Editing a minibinder against a NadR/Ttd14 AAA domain-containing protein

The target is a bacterial NadR/Ttd14 AAA domain-containing protein.

Target sequence: MRRHILTGAPGSGKTTLIEGLAARGFATVAEAATDVIAVEQAQGTLEPWTRPAFIETIARLQLARRAEADGRGFGPQFHDRSLVCTHALAMFLGFEVPPMLSEAITRAREAQAFEPPVFLVETLGFVTPTAARRIGLAEALRFEAVHVESYRRFGYALTRVPPGPVEERLGFILRRAVAS

Starting binder sequence: MKLSKGNISPEEEKEFYEYAKELLEEAKNSFEEYKKARKEIEKYIEKYGENEKVVEVKEETSKLGDEFFQFLLYGR

In silico complex, binder last:
């Protein structure tokens, strides 16, 4: 099974690229953290990120989605973030990394479950503050740096997808993921 | 802020509310300040329970958390 990872900081346009890959008929695996938050909030947990099991819940959903995607039996898969991104999220939030997460990352690495390189979708260079939130590009770059450190720690090679038009970014990814 | 053991006066409630509002203003600028604000409000609630002013700042903290995670995970 050929599996490729897309990761990226806020403002990178990663979601648009995942949607573009899906529109071209490639299998995609949806980002898990946002769904965990949405489901738990719908069930009455207003701040899921404060729960001790938050990180592990994300990791378990990621593992389940990988298994489901493998069961569909099609060609290359593009994963919207990975377990390593969940490790980076834990590090950014100041949470301890659950042992099941570290073990799952190590097993995936040893099994070569994901094709090199990991695509790091670079920020587009702008982030708009809101009335409630003044954080911006600096925090986006800090979150990106935490991702880079997590991937490096687990032995992954990253290739940066430079900013630019969506079609050029998709071509950059596809030439490296499916070209010979 | 100095909290009294077992009870809190109206003046101490007002002082905490004003402090929490200051923390929330700083929390708009960084995730570290958001964590500080959330932690301070939680500590107050554990010790003294909820009142109308504390519920207000708790709700503001929750909304700021939503904004922050919309940013981190969606870029919004």
């Amino acid at each position: 099974m050929r599996r490729h990872i897309l990761t990226g900081a806020p403002g990178s346009g990663k979601t648009t690229l995942i949607e573009g890959l899906a529109a071209r008929g490639f299998a995609t695996v949806a980002e898990a953290a946002t769904d965990v938050i949405a489901v738990e909030q719908a069930q009455g947990t207003l701040e899921p990120w404060t729960r001790p099991a938050f990180i592990e819940t994300i990791a378990r959903l990621q593992l389940a989605r990988r298994a489901e995607a493998d069961g569909r039996g099609f060609g290359p898969q593009f994963h919207d973030r990975s377990l390593v991104c969940t490790h980076a999220l834990a590090m950014f939030l100041g949470f301890e990394v659950p042992p099941m997460l570290s073990e799952a990352i190590t097993r995936a690495r040893e099994a070569q479950a994901f094709e090199p390189p990991v695509f790091l979708v670079e920020t587009l260079g702008f982030v708009t503050p809101t009335a409630a939130r003044r954080i911006g590009l600096a925090e986006a770059l800090r979150f990106e740096a935490v991702h880079v450190e997590s991937y490096r720690r687990f032995g992954y090679a990253l290739t940066r997808v430079p900013p630019g038009p969506v079609e050029e970014r998709l071509g950059f990814i596809l030439r490296r993921a499916v070209a010979s | 802020m100095k909290l009294s053991k077992g009870n809190i006066s109206p003046e101490e409630e007002k002082e905490f509310y004003e402090y929490a509002k200051e923390l929330l203003e700083e929390a708009k600028n960084s995730f570290e300040e958001y964590k500080k604000a959330r932690k301070e409000i939680e500590k107050y609630i554990e010790k003294y329970g909820e009142n109308e002013k504390v519920v207000e700042v708790k709700e503001e903290t929750s909304k700021l958390g939503d904004e922050f995670f919309q940013f981190l995970l969606y870029g919004r």

Every structure and outcome here is a computed prediction, and nothing has been measured in a lab.

Is predicted binding lost when the starting binder takes S to P at position 30 and L to F at position 72?

Result: Yes, predicted binding declines sharply, and the variant cannot be placed reliably on the target. The binder's loop residue S30 only grazes the target, but L72, in helix 3, rests against target F92 and F143. A ring may be too bulky there, or proline may distort the loop. The starting design remains the current lead.

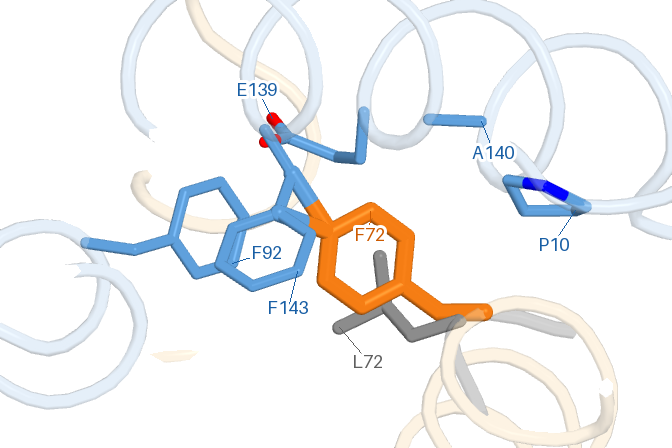
L to F at position 72 near target F92 and F143, with the old side chain gray, the new one orange and target residues blue. Throughout, dashed lines are the polar contacts of just the one model drawn; only those that persist from model to model count as bonds in the text.

Is binding gained or reduced with L to F at both positions 64 and 73?

Result: Reduced, by prediction. In helix 3, position 64 stays at the fringe of the interface. Binder F73 keeps the leucine's contacts with target A33 and T34 and adds E31 and L89, but loses the backbone hydrogen bond to target R81. Binder E67 also leaves target A132. The extra packing apparently fails to repay these losses.

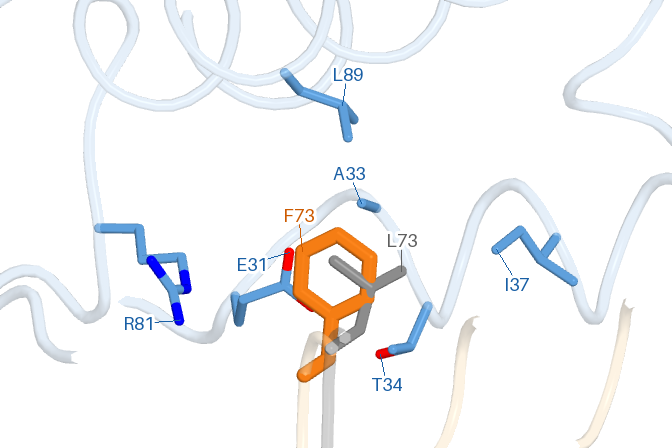
L to F at position 73, beside target A33, T34, R81 and L89.

Does the variant with F to I at position 31 and F to H at position 69 outperform the current lead?

Result: No, it is predicted to underperform badly, with no dependable binding arrangement. Binder F31, in helix 2, lies against target L93, and F69, in helix 3, meets target I37, W49 and L93. Both edits plausibly leave this greasy patch less well covered.

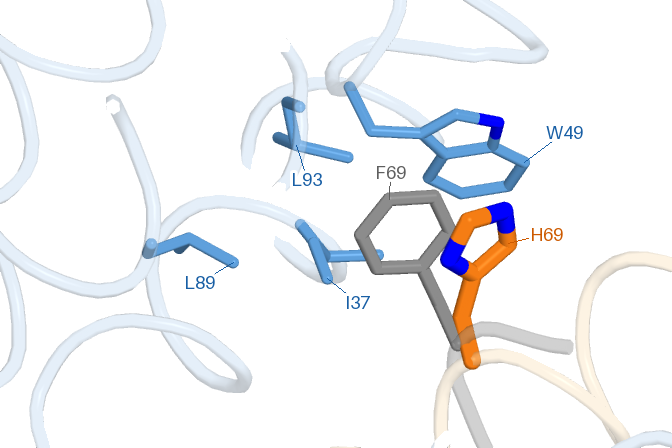
F to H at position 69, facing target I37, W49 and L93.

Does a variant with F to H at position 69 and F to W at position 71 gain or lose affinity?

Result: It loses a great deal of predicted affinity, and no convincing complex forms. Binder F71, in helix 3, normally nestles among target P10, V127, R133, I135, G136 and A140. Tryptophan might crowd that site, although the polar histidine at 69 could be enough to explain the loss.

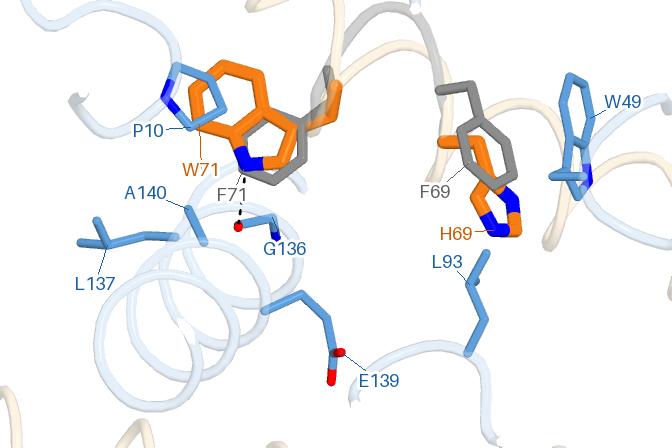
F to W at position 71 and F to H at position 69, with target P10, W49, L93 and A140.

Does the binder hold more tightly with D to E at position 66 and F to N at position 69?

Result: No, modelled binding is far weaker, and the binder's placement is uncertain. Lengthening D66, in helix 3, could disturb its hydrogen bond to target Q41. Asparagine, like histidine, brings polarity to the hydrophobic patch facing position 69, a recurring suspect that these paired edits do not isolate.

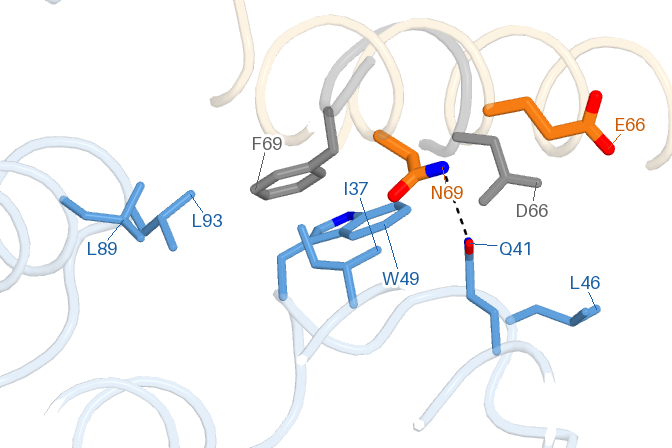
F to N at position 69 and D to E at position 66, with target I37, Q41 and W49.

Do N to E at position 29 and L to F at position 72 undermine what the current lead does well?

Result: Yes, they severely undermine predicted binding, leaving no trustworthy complex. Binder N29, in helix 1, originally hydrogen bonds to target R134, which glutamate could in principle also do. Both variants carrying F72 fare very poorly, suggesting limited room beside target F92 and F143.

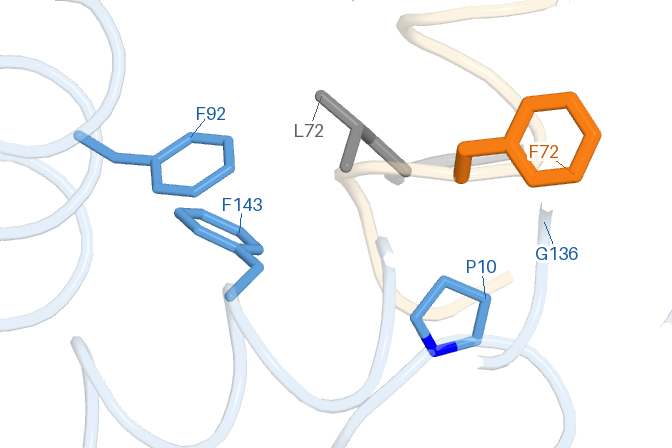
L to F at position 72, among target P10, F92, G136 and F143.

Is binding lost with L to I at position 64 and F to L at position 68?

Result: No, predicted binding is preserved. Binder I64 makes no lasting contact, and the smaller L68, in helix 3, keeps target I135 but gives up F92. Binder K35 loses its hydrogen bond to the backbone of target L93. New packing against target L46, E47 and F143 may compensate. Neither edit is kept.

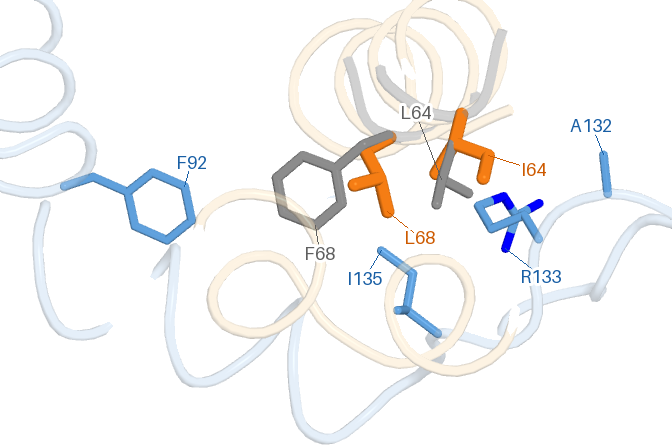
F to L at position 68 and L to I at position 64, with target F92, A132 and I135.

Is binding gained or reduced with T to R at position 61 and S to A at position 62?

Result: Gained, in the prediction. These helix 3 positions face a target loop. Where T61 only brushes target E47, the longer, positively charged arginine forms a salt bridge with it. Alanine keeps the serine's contact with E47 and adds the nonpolar target L46, while binder Y34 settles against target W49. Either edit could drive the gain, and this variant becomes the current lead.

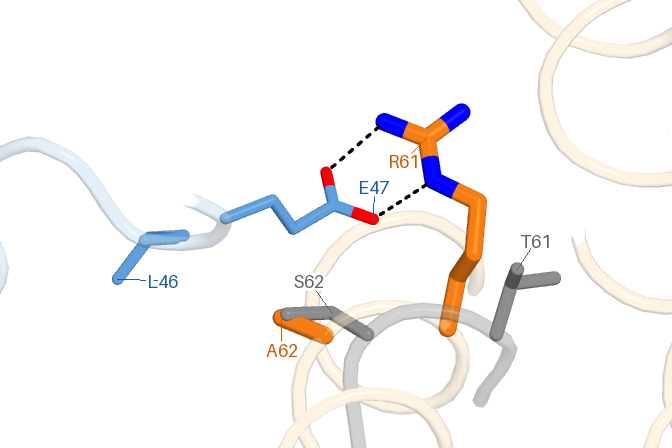
S to A at position 62 and T to R at position 61, beside target L46 and E47.

Does the variant with L to P at position 64 and D to N at position 66 outperform the current lead?

Result: No, its predicted binding is far worse, with no reliable fit to the target. In the current lead, L64 touches target A132 and D66 hydrogen bonds to target Q41. Asparagine can still make such a bond, so the likelier culprit is proline, which interrupts the backbone hydrogen bonding of a helix.

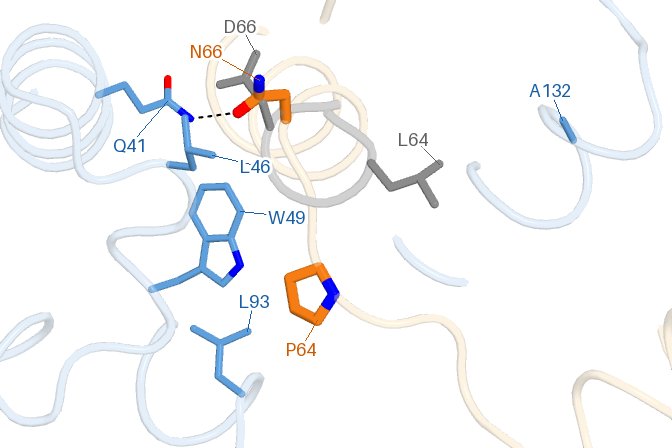
D to N at position 66 and L to P at position 64, with target Q41, W49 and A132.

Does a variant with E to D at position 25 and F to I at position 69 gain or lose affinity?

Result: Neither; predicted affinity is about the same, and the current lead stays. The shorter D25, in helix 1, retains the salt bridge and backbone hydrogen bond with target R134. Binder I69 loses target F54 but still covers I37, W49 and L93, suggesting that this patch accepts a hydrophobic side chain without a ring.

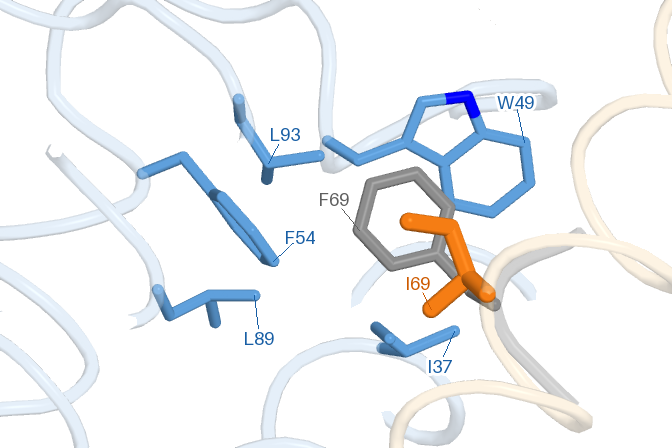
F to I at position 69, facing target I37, W49, F54 and L93.

Does the binder hold more tightly with S to A at position 30 and F to I at position 71?

Result: No, computed binding is weaker. Position 30 loses only a faint contact, but I71 leaves target P10, V127 and A140 and sits against A131, R134 and I135. The binder shifts: its tail gains contacts with target K14 and T15, while its E25 and K28 lose bonds to target R134. Isoleucine probably cannot fill the space the ring occupies.

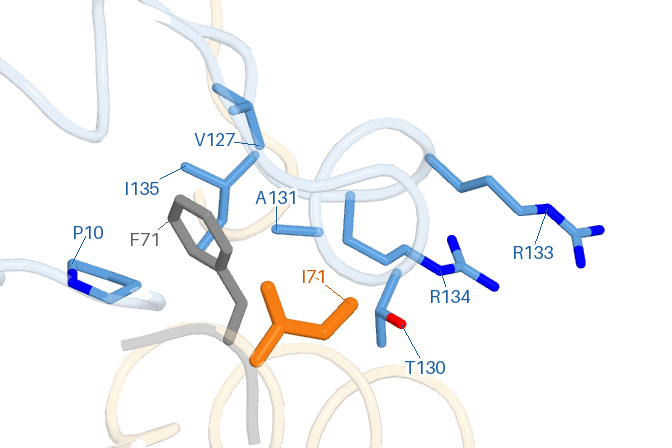
F to I at position 71, with target P10, V127, A131, R134 and I135.

Do G to I at position 65 and L to W at position 73 undermine the current lead?

Result: Yes, predicted binding falls steeply, and no credible complex emerges. Binder G65, in helix 3, lies just within reach of target W49, where a branched side chain may clash. Tryptophan may likewise overfill the leucine's place beside target A33 and T34.

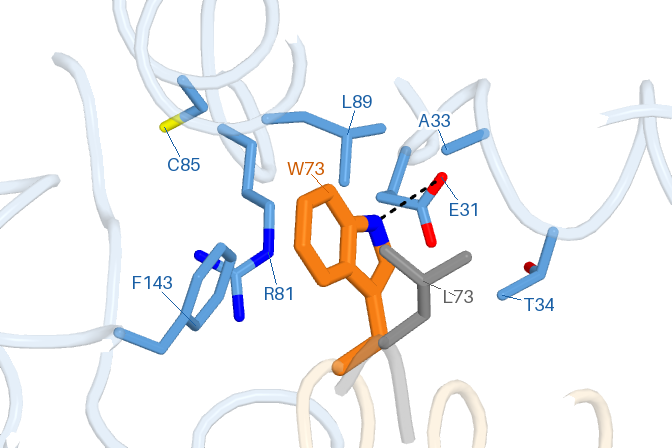
L to W at position 73, near target A33, T34 and R81.

Is binding lost with R to Y at position 38 and F to M at position 69?

Result: No, predicted binding is gained. In helix 2, Y38 trades the arginine's salt bridge with target E47 for packing against it, and still touches target T50. The flexible, nonpolar M69 keeps target I37 and W49 but lets go of F54 and L93. The contacts alone do not explain the improvement. Both edits join the current lead.

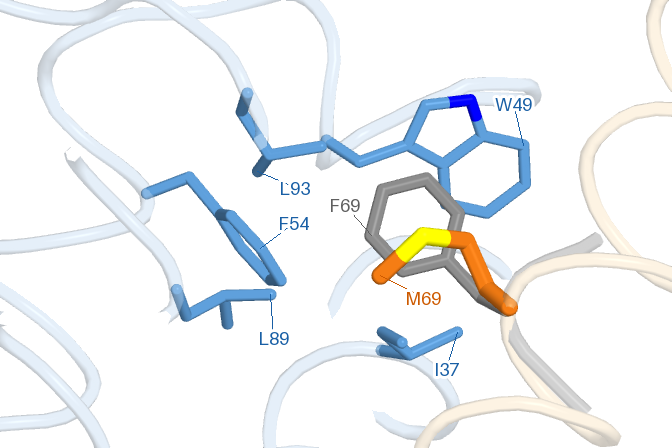
F to M at position 69, with target I37, W49, F54 and L93.

Is binding gained or reduced with V to R at position 55 and D to N at position 66?

Result: Neither; predicted binding is essentially unchanged, and the edits are set aside. Position 55, in helix 3, has no stable target contact with either residue. Binder N66 hydrogen bonds to target Q41 and leans on W49 just as aspartate does, which strengthens the case against proline in the earlier pairing.

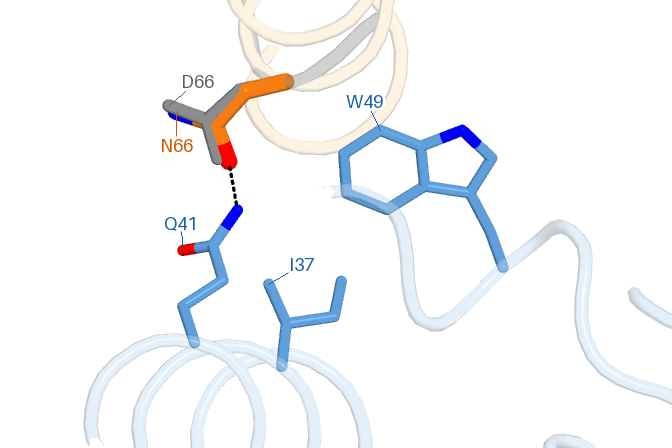
D to N at position 66, beside target I37, Q41 and W49.

Does the variant with D to N at position 66 and R to E at position 76 outperform the current lead?

Result: No, they are predicted to perform alike, so the current lead stands. Binder N66 again keeps its contacts. At the binder's tip, reversing the charge removes a salt bridge with target E19 but adds hydrogen bonds to target G11 and T16, apparently an even trade.

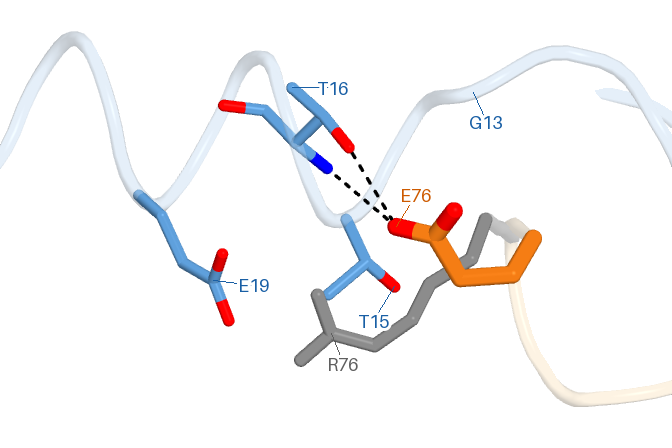
R to E at position 76, near target T15, T16 and E19.

Does a variant with D to N at position 66 and Y to G at position 74 gain or lose affinity?

Result: Neither; expected affinity holds steady. Binder N66 behaves as before. Removing the tyrosine from the binder's tail loosens contact with target T34, while neighbouring G75 makes a backbone hydrogen bond to target T15. The ring seems dispensable, though neither edit is carried forward.

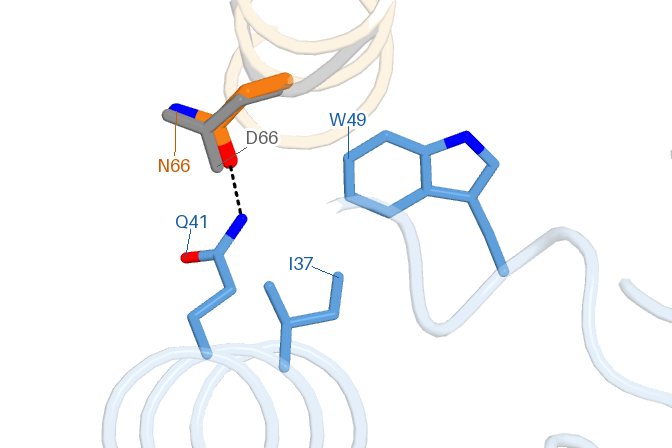
D to N at position 66, with target I37, Q41 and W49.

The best design overall combines R to Y at position 38, T to R at position 61, S to A at position 62 and F to M at position 69. It is predicted to bind far better than the start, with a confidently modelled interface.

Final binder sequence: MKLSKGNISPEEEKEFYEYAKELLEEAKNSFEEYKKAYKEIEKYIEKYGENEKVVEVKEERAKLGDEFMQFLLYGR

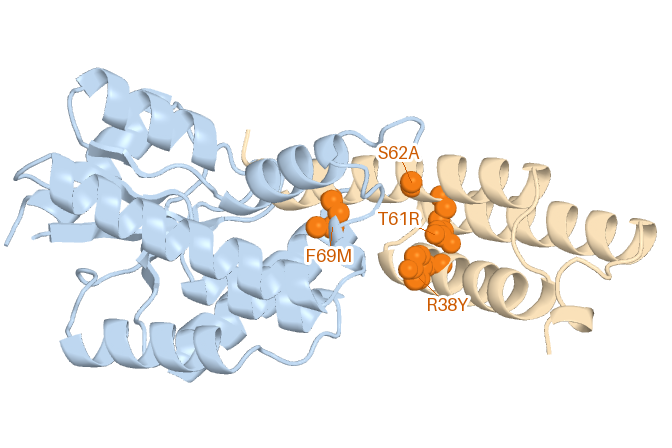
The final complex, with the target pale blue, the binder pale orange and side chains that differ from the start as orange spheres.

For this target, the predictions favor an unbroken helix 3 with a hydrophobic face of carefully sized side chains. That means phenylalanine at 71 against target P10, V127 and A140, leucine at 72 against target F92 and F143, and leucine at 73 against target A33 and T34. Position 69, facing target I37 and W49, accepts methionine, isoleucine or phenylalanine.

Around this core, they favor binder R61, A62 and Y38 at the target's L46 and E47 loop, though each arrives paired with another edit. They also favor keeping a hydrogen bonding partner at 66 for target Q41 and an acidic residue at 25 for target R134. Binder positions 55, 68, 74 and 76 appear more forgiving. The edits to avoid, as far as paired changes can show, are polar residues at 69, proline within helix 3, extra bulk at 65, 72 or 73, and isoleucine or tryptophan at 71.